# Designing a minibinder for a LytR/AlgR family response regulator

The target was a LytR/AlgR family response regulator transcription factor from Eubacterium.

Target sequence: MVNILICDDDKEFECILENKISKVFEKNLNIEHNIVCCDNLTSLEMMLKSDNVNIVFLDIMVNDKNSIDWMIEKQLSNRLTQYIIITSFPVEGYRFSETESCYFLIKSKMNDEQLLNAIKKAISVASKKKEQQIIIKSNGKNCIINVQDIAYIESFNNSIVLHMINNDEYPVCSSLKLFAQKMSPNFLRCHKSFVINMNYIIGYKRYQFTLKNNYDVPISPRLYLKRINDYKNYLLIW

Starting binder, 72 residues: REITIIAETDDQMIIIIRRFDEDGEPEYRIIIIERGDDGDDQFFVFRFYGDEDQIELLLHILLLLFFDRRRH

Co-folded model of the target and the binder:
Amino acid sequence: MVNILICDDDKEFECILENKISKVFEKNLNIEHNIVCCDNLTSLEMMLKSDNVNIVFLDIMVNDKNSIDWMIEKQLSNRLTQYIIITSFPVEGYRFSETESCYFLIKSKMNDEQLLNAIKKAISVASKKKEQQIIIKSNGKNCIINVQDIAYIESFNNSIVLHMINNDEYPVCSSLKLFAQKMSPNFLRCHKSFVINMNYIIGYKRYQFTLKNNYDVPISPRLYLKRINDYKNYLLIW
Amino acid sequence: REITIIAETDDQMIIIIRRFDEDGEPEYRIIIIERGDDGDDQFFVFRFYGDEDQIELLLHILLLLFFDRRRH
Repeated sequence: MVNILICDDDKEFECILENKISKVFEKNLNIEHNIVCCDNLTSLEMMLKSDNVNIVFLDIMVNDKNSIDWMIEKQLSNRLTQYIIITSFPVEGYRFSETESCYFLIKSKMNDEQLLNAIKKAISVASKKKEQQIIIKSNGKNCIINVQDIAYIESFNNSIVLHMINNDEYPVCSSLKLFAQKMSPNFLRCHKSFVINMNYIIGYKRYQFTLKNNYDVPISPRLYLKRINDYKNYLLIW
Repeated sequence: REITIIAETDDQMIIIIRRFDEDGEPEYRIIIIERGDDGDDQFFVFRFYGDEDQIELLLHILLLLFFDRRRH
């Protein structure tokens, strides 16, 4: 069962998109689906709280309001729901990089093959996020976290703090070296006391990286230029 | 994979990387680097699935938005 929401104030387009999604599922996917439409962000938010939603098709502009800031907040708190951005005019298209949306569709260029690929990608990304969940012991409690939701890790002598992209913190009795050895290549030791998730970097300034949640993480001054180059190479290797 | 530098000025660089996933579908990463006055850089990284027409339209719009903001 794949639960889908469409949020767009253009009712005619919503009807067209709903029919196209239904056809894509019927012809190409052996998976049950459910589609619900809304025309404003308030209704969308209520549905996200009350229902298990897998995919949201969301217009960048809903009722003359830019949905990007809203989407960023919801993606921080709900890590499994996948967003597919749709738009007639990508005026705010450069801000797509601020979201964790798995696909971007331009209404005038959208066809059934692209729609199928967007849906398949959303399902694949959600499945991968579930596989990346681990159990940690924090403050005497067993906690389930997604490793890729770690924004950065700060160390103390015999312990670390996992700083999550949603601003949650998990103290753990471990060392940076030991914990980081089990992590994927997108984690970079940028300072003797810090490991950063390069997927959340949005910039750098002298001796620090800036993250998507607006935190600054130190870069060792001795290694500054090398760590900047490590990040630039990471972007190109993709 | 294919790496193309589309635009480069003193202040801005736009890079496209194309690769193909396991299903043969093209994936794009668009990297826009905006250089600051004192050596600070900002990065705008887009992940995009689509055909050549959609990527071309997106790039046209990104170029207008980024270069117009700098050339006022």

All structures and binding effects here were computed, and only experiments could confirm them.

## 1. R1V and F66V

The first parent was the starting binder. Its N-terminal R1 lay against target I237 and hydrogen-bonded to that residue's backbone, while its helical F66 rested on target Y94. What R1V and F66V produced was weaker predicted binding, so the parent was kept.

Neither valine held a lasting contact. Both were probably too short to reach the target, though their separate costs were unknown.

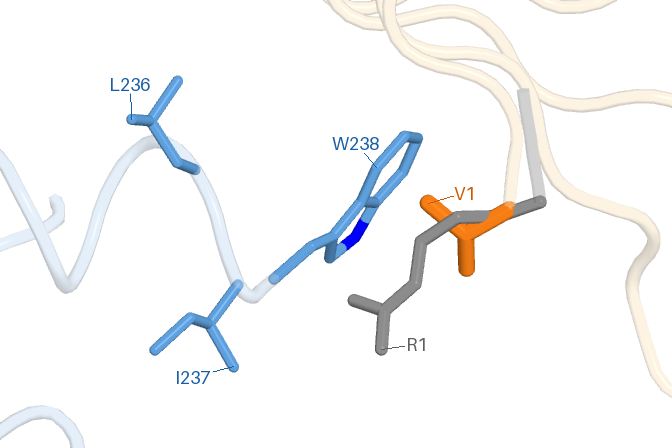
R1V near target L236, I237 and W238, with the old side chain gray, the new one orange and target residues blue. These views use one predicted model apiece and draw its polar contacts as dashes; the discussion ignores those that don't recur across predictions.

## 2. F43K

Binder F43, on strand 4, made a backbone hydrogen bond with target I202 and nestled among I202, G203, Y204, Y231, K232 and L235. F43K seemed to diminish predicted affinity severely and was dropped.

The mutant could not be placed reliably on the target. A charged amine was probably poorly accommodated in this largely nonpolar pocket.

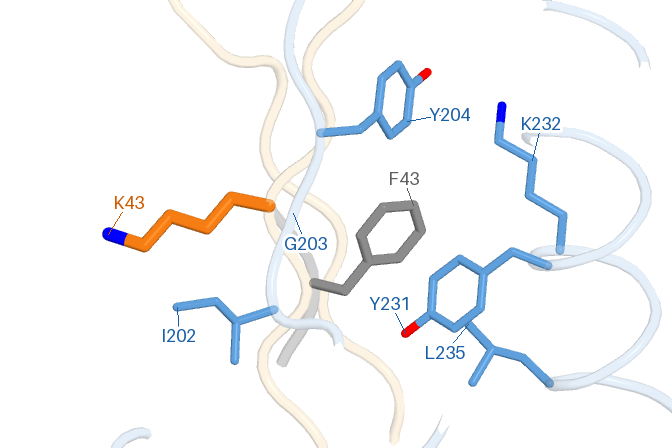
F43K, overlaid on the parent's pose, among target I202, G203, Y204, Y231, K232 and L235.

## 3. Y49D and G50E

In a binder loop, Y49 leaned on target Y103 and K121 and hydrogen-bonded to the lysine, while G50 only grazed Y103. When Y49D with G50E was compared with the parent, predicted binding favored the parent by a wide margin.

No trustworthy binding arrangement emerged. Losing the aromatic ring, restricting a flexible glycine or placing two negative charges side by side could each have been responsible.

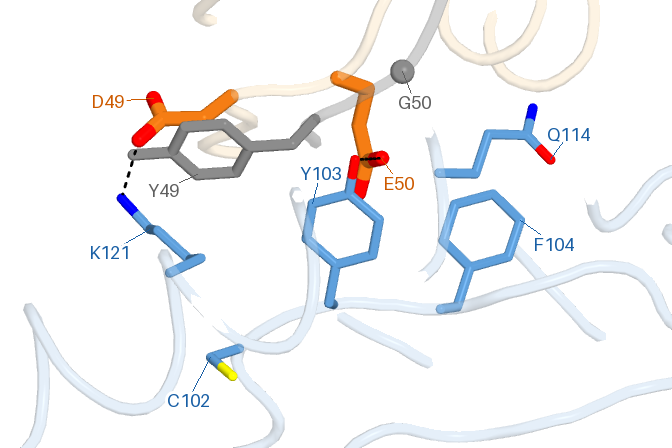
Y49D and G50E near target Y103, F104, Q114 and K121.

## 4. R29V and I61L

Binder R29, on strand 3, hydrogen-bonded to the backbone of target L235 and lay against W238. In the binder's helix, I61 touched target P90. R29V with I61L appeared detrimental to predicted binding and was discarded.

L61 kept P90 and also reached target F89, but V29 lost contact, and the salt bridge from binder E27 to target K121 disappeared. A weakened hold on the target's C-terminal end plausibly outweighed any gain at the helix.

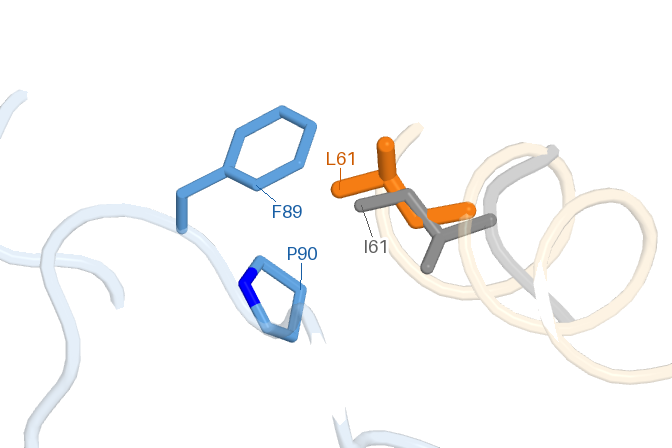
I61L beside target F89 and P90.

## 5. F43M

This mutant put methionine in place of binder F43, in the pocket lined by target I202, Y204, Y231 and L235. The computed effect of F43M on binding was essentially nil, and the parent stayed.

M43 retained the backbone bond and touched target I202, Y204 and Y231, though no longer G203, K232 or L235. Set beside F43K, this suggested that the pocket needed a sizeable nonpolar side chain, but not necessarily a ring.

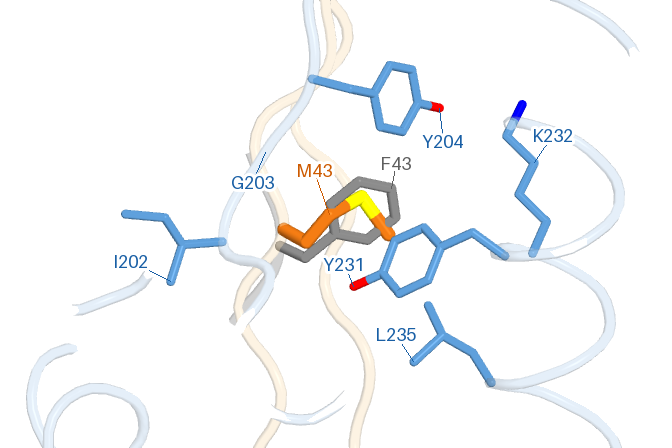
F43M among target I202, G203, Y204, Y231, K232 and L235.

## 6. E25H

Binder E25, on strand 3, touched and hydrogen-bonded to target N117. The E25H substitution left predicted affinity about where it was and was not adopted.

Histidine made the same contacts. An asparagine amide can both donate and accept hydrogen bonds, which probably let it pair with either side chain.

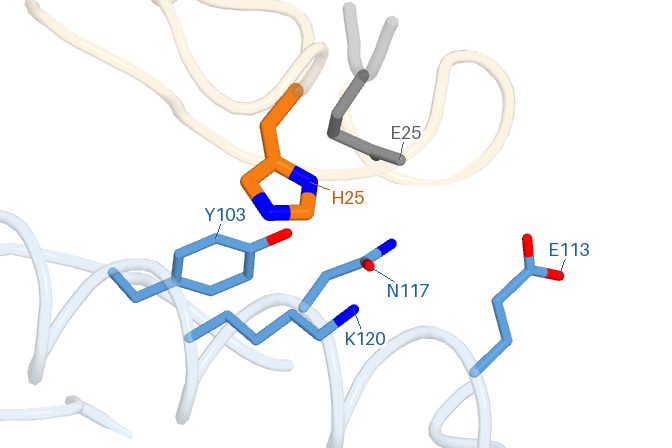
E25H near target Y103, E113, N117 and K120.

## 7. R1I and D41M

Binder R1 engaged target I237. Binder D41, on strand 4, lay against target Y204, bonded to it through both backbone and side chain, and formed a salt bridge with K232. What R1I and D41M produced in the model was weaker binding, and both were dropped.

I1 only brushed I237. M41 stayed against Y204 with the backbone bond intact, but lost the other hydrogen bond and the salt bridge. Polar contacts lost at either site could explain the decline.

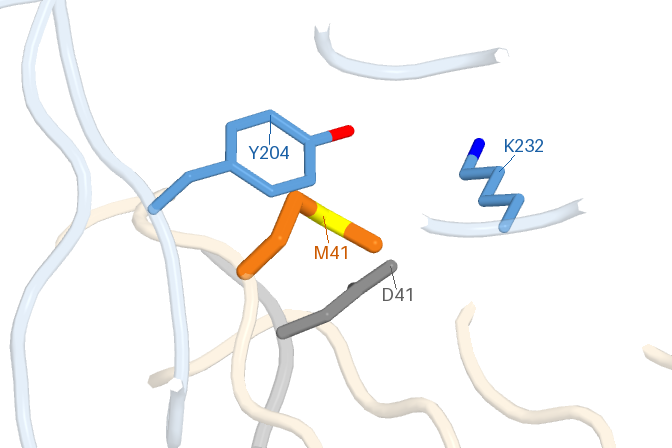
D41M beside target Y204 and K232.

## 8. D41E

Here binder D41, the partner of target Y204 and K232, was lengthened by one methylene group. D41E seemed to enhance predicted affinity, and this mutant became the parent.

Glutamate made the same set of contacts, so no new interaction explained the gain. Its extra reach may have given the carboxylate better geometry toward Y204 and K232.

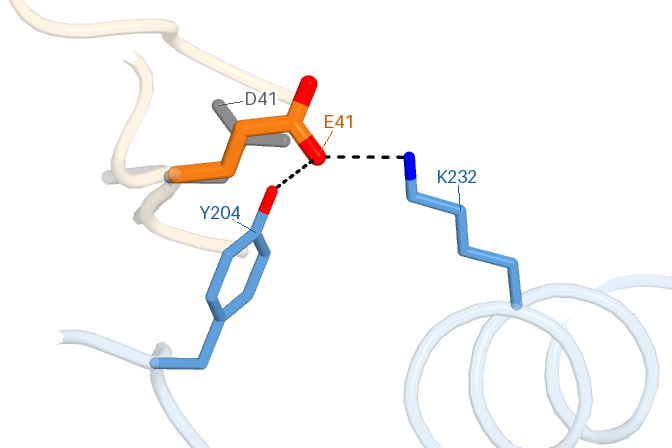
D41E beside target Y204 and K232.

## 9. E25Q and L57E

In this parent, binder E25 only skimmed target N117, and helical L57 touched target I106 and K109. Comparing E25Q plus L57E with the parent gave the predicted advantage to the mutant, and both substitutions were carried forward.

Q25 settled against N117 with a hydrogen bond. E57 still touched I106 and added a salt bridge to K109. Each seemed to suit a polar neighbor, but the credit could not be divided.

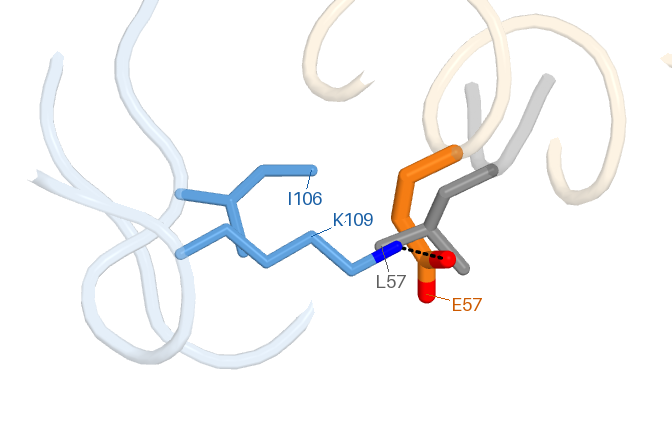
L57E beside target I106 and K109.

## 10. D40S

Binder D40, on strand 4, rested against target K205. D40S appeared detrimental to modelled binding, so aspartate stayed.

Serine still touched K205, and contacts elsewhere shifted in both directions without explaining the result. One possibility was that the acid had been attracted to target K205 and R206 even without a salt bridge.

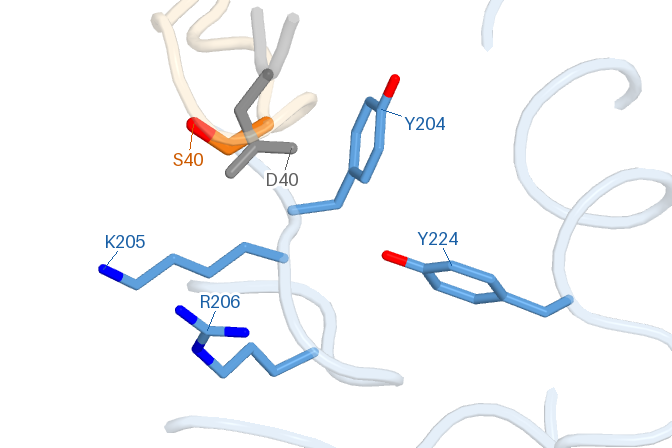
D40S near target Y204, K205, R206 and Y224.

## 11. Y28N and F44M

Binder Y28, on strand 3, made glancing contact with target W238, and F44, on strand 4, lay against target Y94. The computed effect of Y28N with F44M was unfavorable, and the parent was retained.

N28 remained marginal, while M44 left Y94 and only brushed target S97. The lost aromatic contact may have mattered, as may the replacement of tyrosine by asparagine, a poorer strand former.

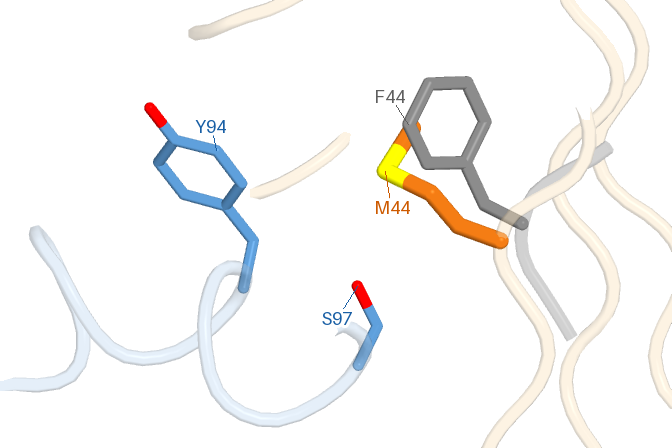
F44M near target Y94 and S97.

## 12. Q42R and R69E

Binder Q42 skimmed target I202 and G203, and R69, near the binder's C-terminus, touched target Y94. Together, Q42R and R69E spared predicted affinity without improving it, and neither was kept.

R42 was as peripheral as the glutamine, and E69 lost touch with the target. Both positions probably contributed little, unless their effects cancelled.

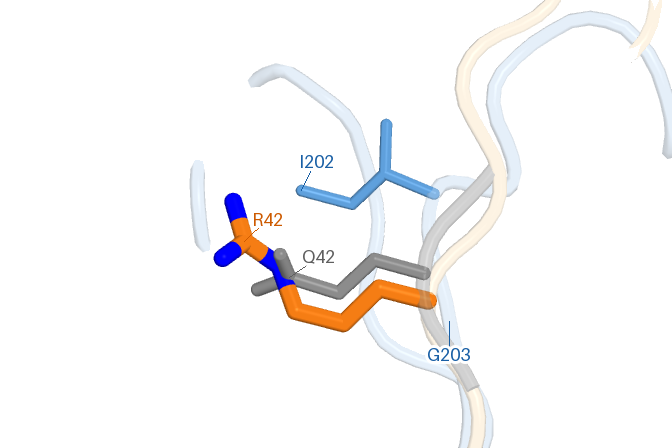
Q42R near target I202 and G203.

## 13. D23F and F48S

Binder D23, in a loop, hardly reached target K120, while F48, on strand 4, lay against target F104. What D23F and F48S produced was tighter predicted binding, and this mutant became the parent.

F23 lay against target K120 and S124, and neighboring binder E22 gained a hydrogen bond to S124 and a salt bridge to target K128. Binder G39 gained a backbone bond to target Y204, while S48 made no lasting contact. The ring at 23 may have settled the loop along lysine's hydrocarbon stem, but neither substitution was tested alone.

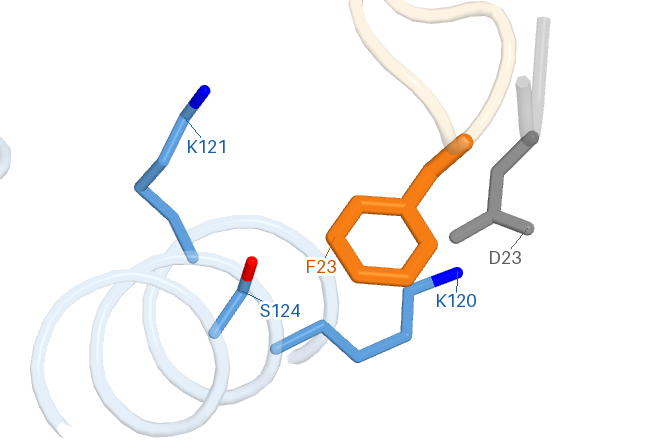
D23F beside target K120, K121 and S124.

## 14. I17Q and F46P

Binder I17, on strand 2, touched target L236 and W238, and F46, on strand 4, touched target S97. I17Q with F46P seemed to diminish predicted affinity sharply, and the pair was rejected.

Q17 kept W238 and hydrogen-bonded to the L236 backbone. P46 still touched S97, but backbone bonds from binder R47 to S97 and from G39 to target Y204 vanished. Proline lacks an amide hydrogen and may have distorted the strand.

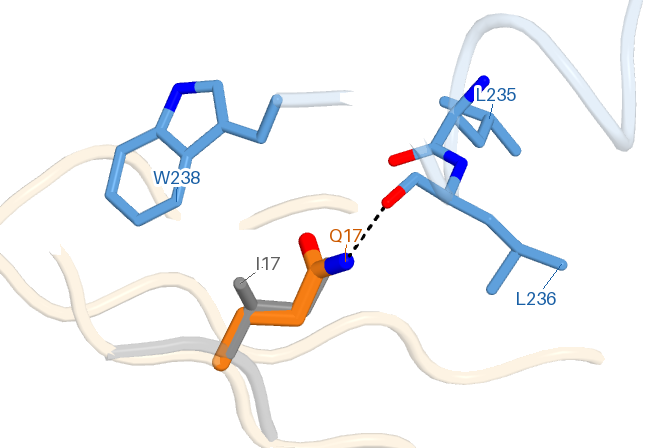
I17Q near target L235, L236 and W238.

## 15. I17Q and R29K

Binder I17 touched target L236 and W238, while R29 lay on W238 and bonded to the L235 backbone. Between I17Q with R29K and the parent, the predicted advantage went to the parent.

Q17 again bonded to L236, and K29 bonded to the backbone of both L235 and I237. However, binder R1 and R19 lost their hydrogen bonds to target I237 and W238. The new bonds may simply have displaced existing ones, at the cost of isoleucine's nonpolar contact with L236.

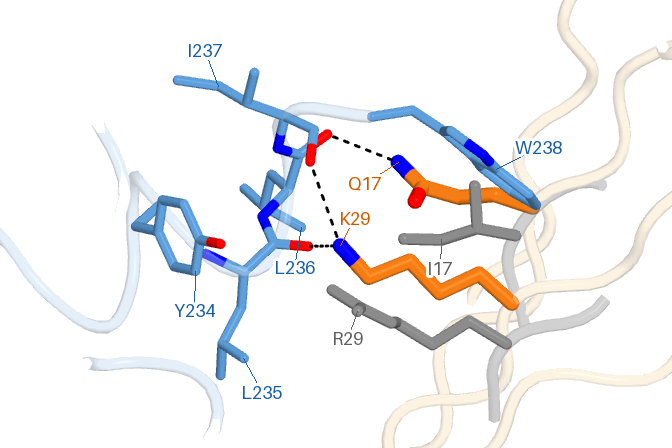
R29K and I17Q near target Y234, L235, L236, I237 and W238.

## 16. F46P and L65Y

Binder F46 touched target S97, and helical L65 rested on target Y94. F46P with L65Y appeared strongly detrimental to predicted binding and was discarded.

Both new residues kept those partners, but binder R47 lost its hydrogen bonds to target F96 and S97, and G39 again lost Y204. Both F46P mutants fell steeply, whereas I17Q without proline fell less. That implicated the proline, although it was never isolated.

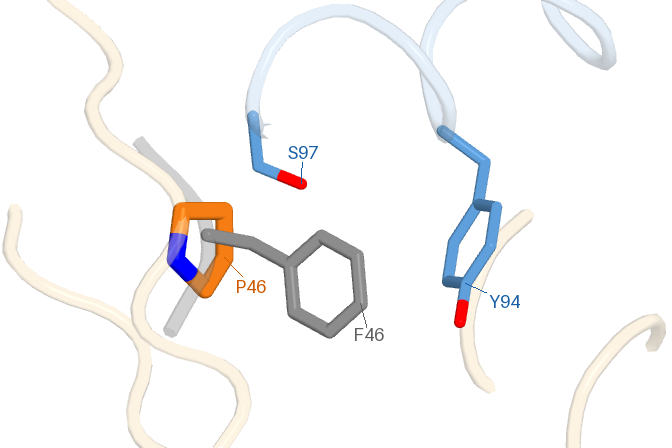
F46P near target Y94 and S97.

## 17. D37E and L58I

Binder D37, in a loop, had no persistent target contact, and helical L58 touched target Y94. The computed effect of D37E with L58I was negligible, and the parent stood.

E37 also stayed clear of the target. I58 shifted to target F104, while binder L62 took up contact with Y94. The helix apparently exchanged one nonpolar contact for a comparable one.

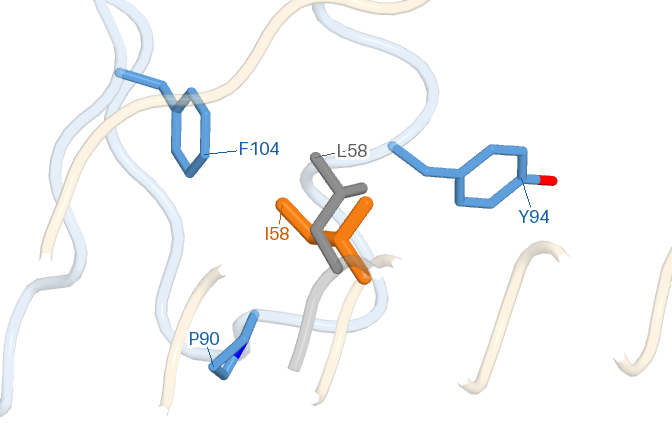
L58I near target P90, Y94 and F104.

## 18. R1M and E41W

Binder R1 hydrogen-bonded to target I237, and E41 engaged target Y204 and K232. R1M with E41W compromised predicted affinity and was not kept.

M1 only grazed target L236 and I237. W41 kept its backbone bond and contact with Y204, but lost the side-chain hydrogen bond and the salt bridge. As in mutant 7, nonpolar bulk seemed a poor replacement for charged groups, though the two sites could not be separated.

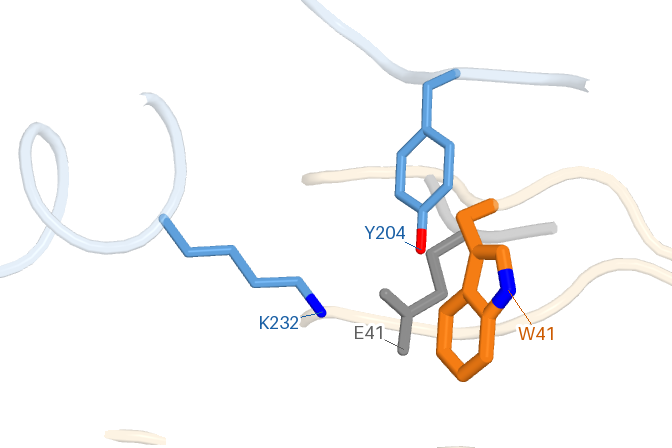
E41W beside target Y204 and K232.

## The final design

The best design was mutant 13, carrying D23F, E25Q, D41E, F48S and L57E. Its predicted binding was far better than that of the starting binder, and its interface was modelled with confidence.

Final sequence: REITIIAETDDQMIIIIRRFDEFGQPEYRIIIIERGDDGDEQFFVFRSYGDEDQIEELLHILLLLFFDRRRH

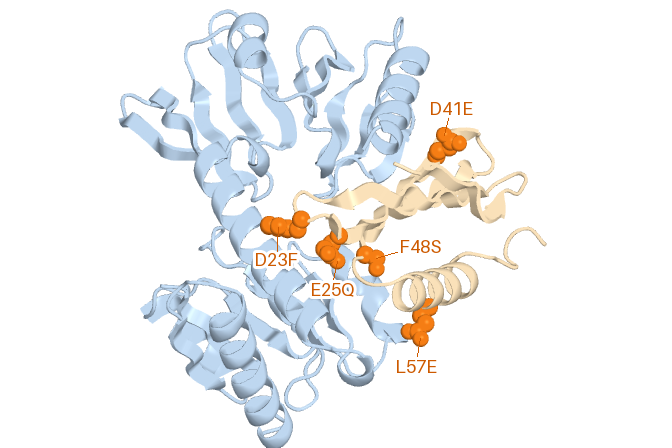
The final complex, with the target pale blue, the binder pale orange and side chains that differ from the start as orange spheres.

## What the target wanted

The predictions favored an intact binder strand 4, with backbone bonds to target I202, Y204 and S97. Binder position 43 needed a large nonpolar side chain, phenylalanine or methionine. Position 41 did best with glutamate facing target Y204 and K232, and aspartate outperformed serine at 40.

Around target L235 to W238, the predictions favored keeping binder R1, R19 and R29 for hydrogen bonds to the target backbone, with isoleucines alongside. Along target N117 to K128, the best design offered polar Q25, aromatic F23 and Y49, and acidic D21, E22 and E27 for the lysines. Nonpolar binder residues 58, 61 and 65 covered target Y94. Binder E57 touched target P90 in the final model, so its earlier salt bridge was not a dependable feature.

The predictions argued most strongly against lysine at binder position 43, proline at 46 and paired acids at 49 and 50. They also disfavored mutants that traded charged contacts at 1, 29 or 41 for nonpolar side chains, although that evidence came from paired substitutions.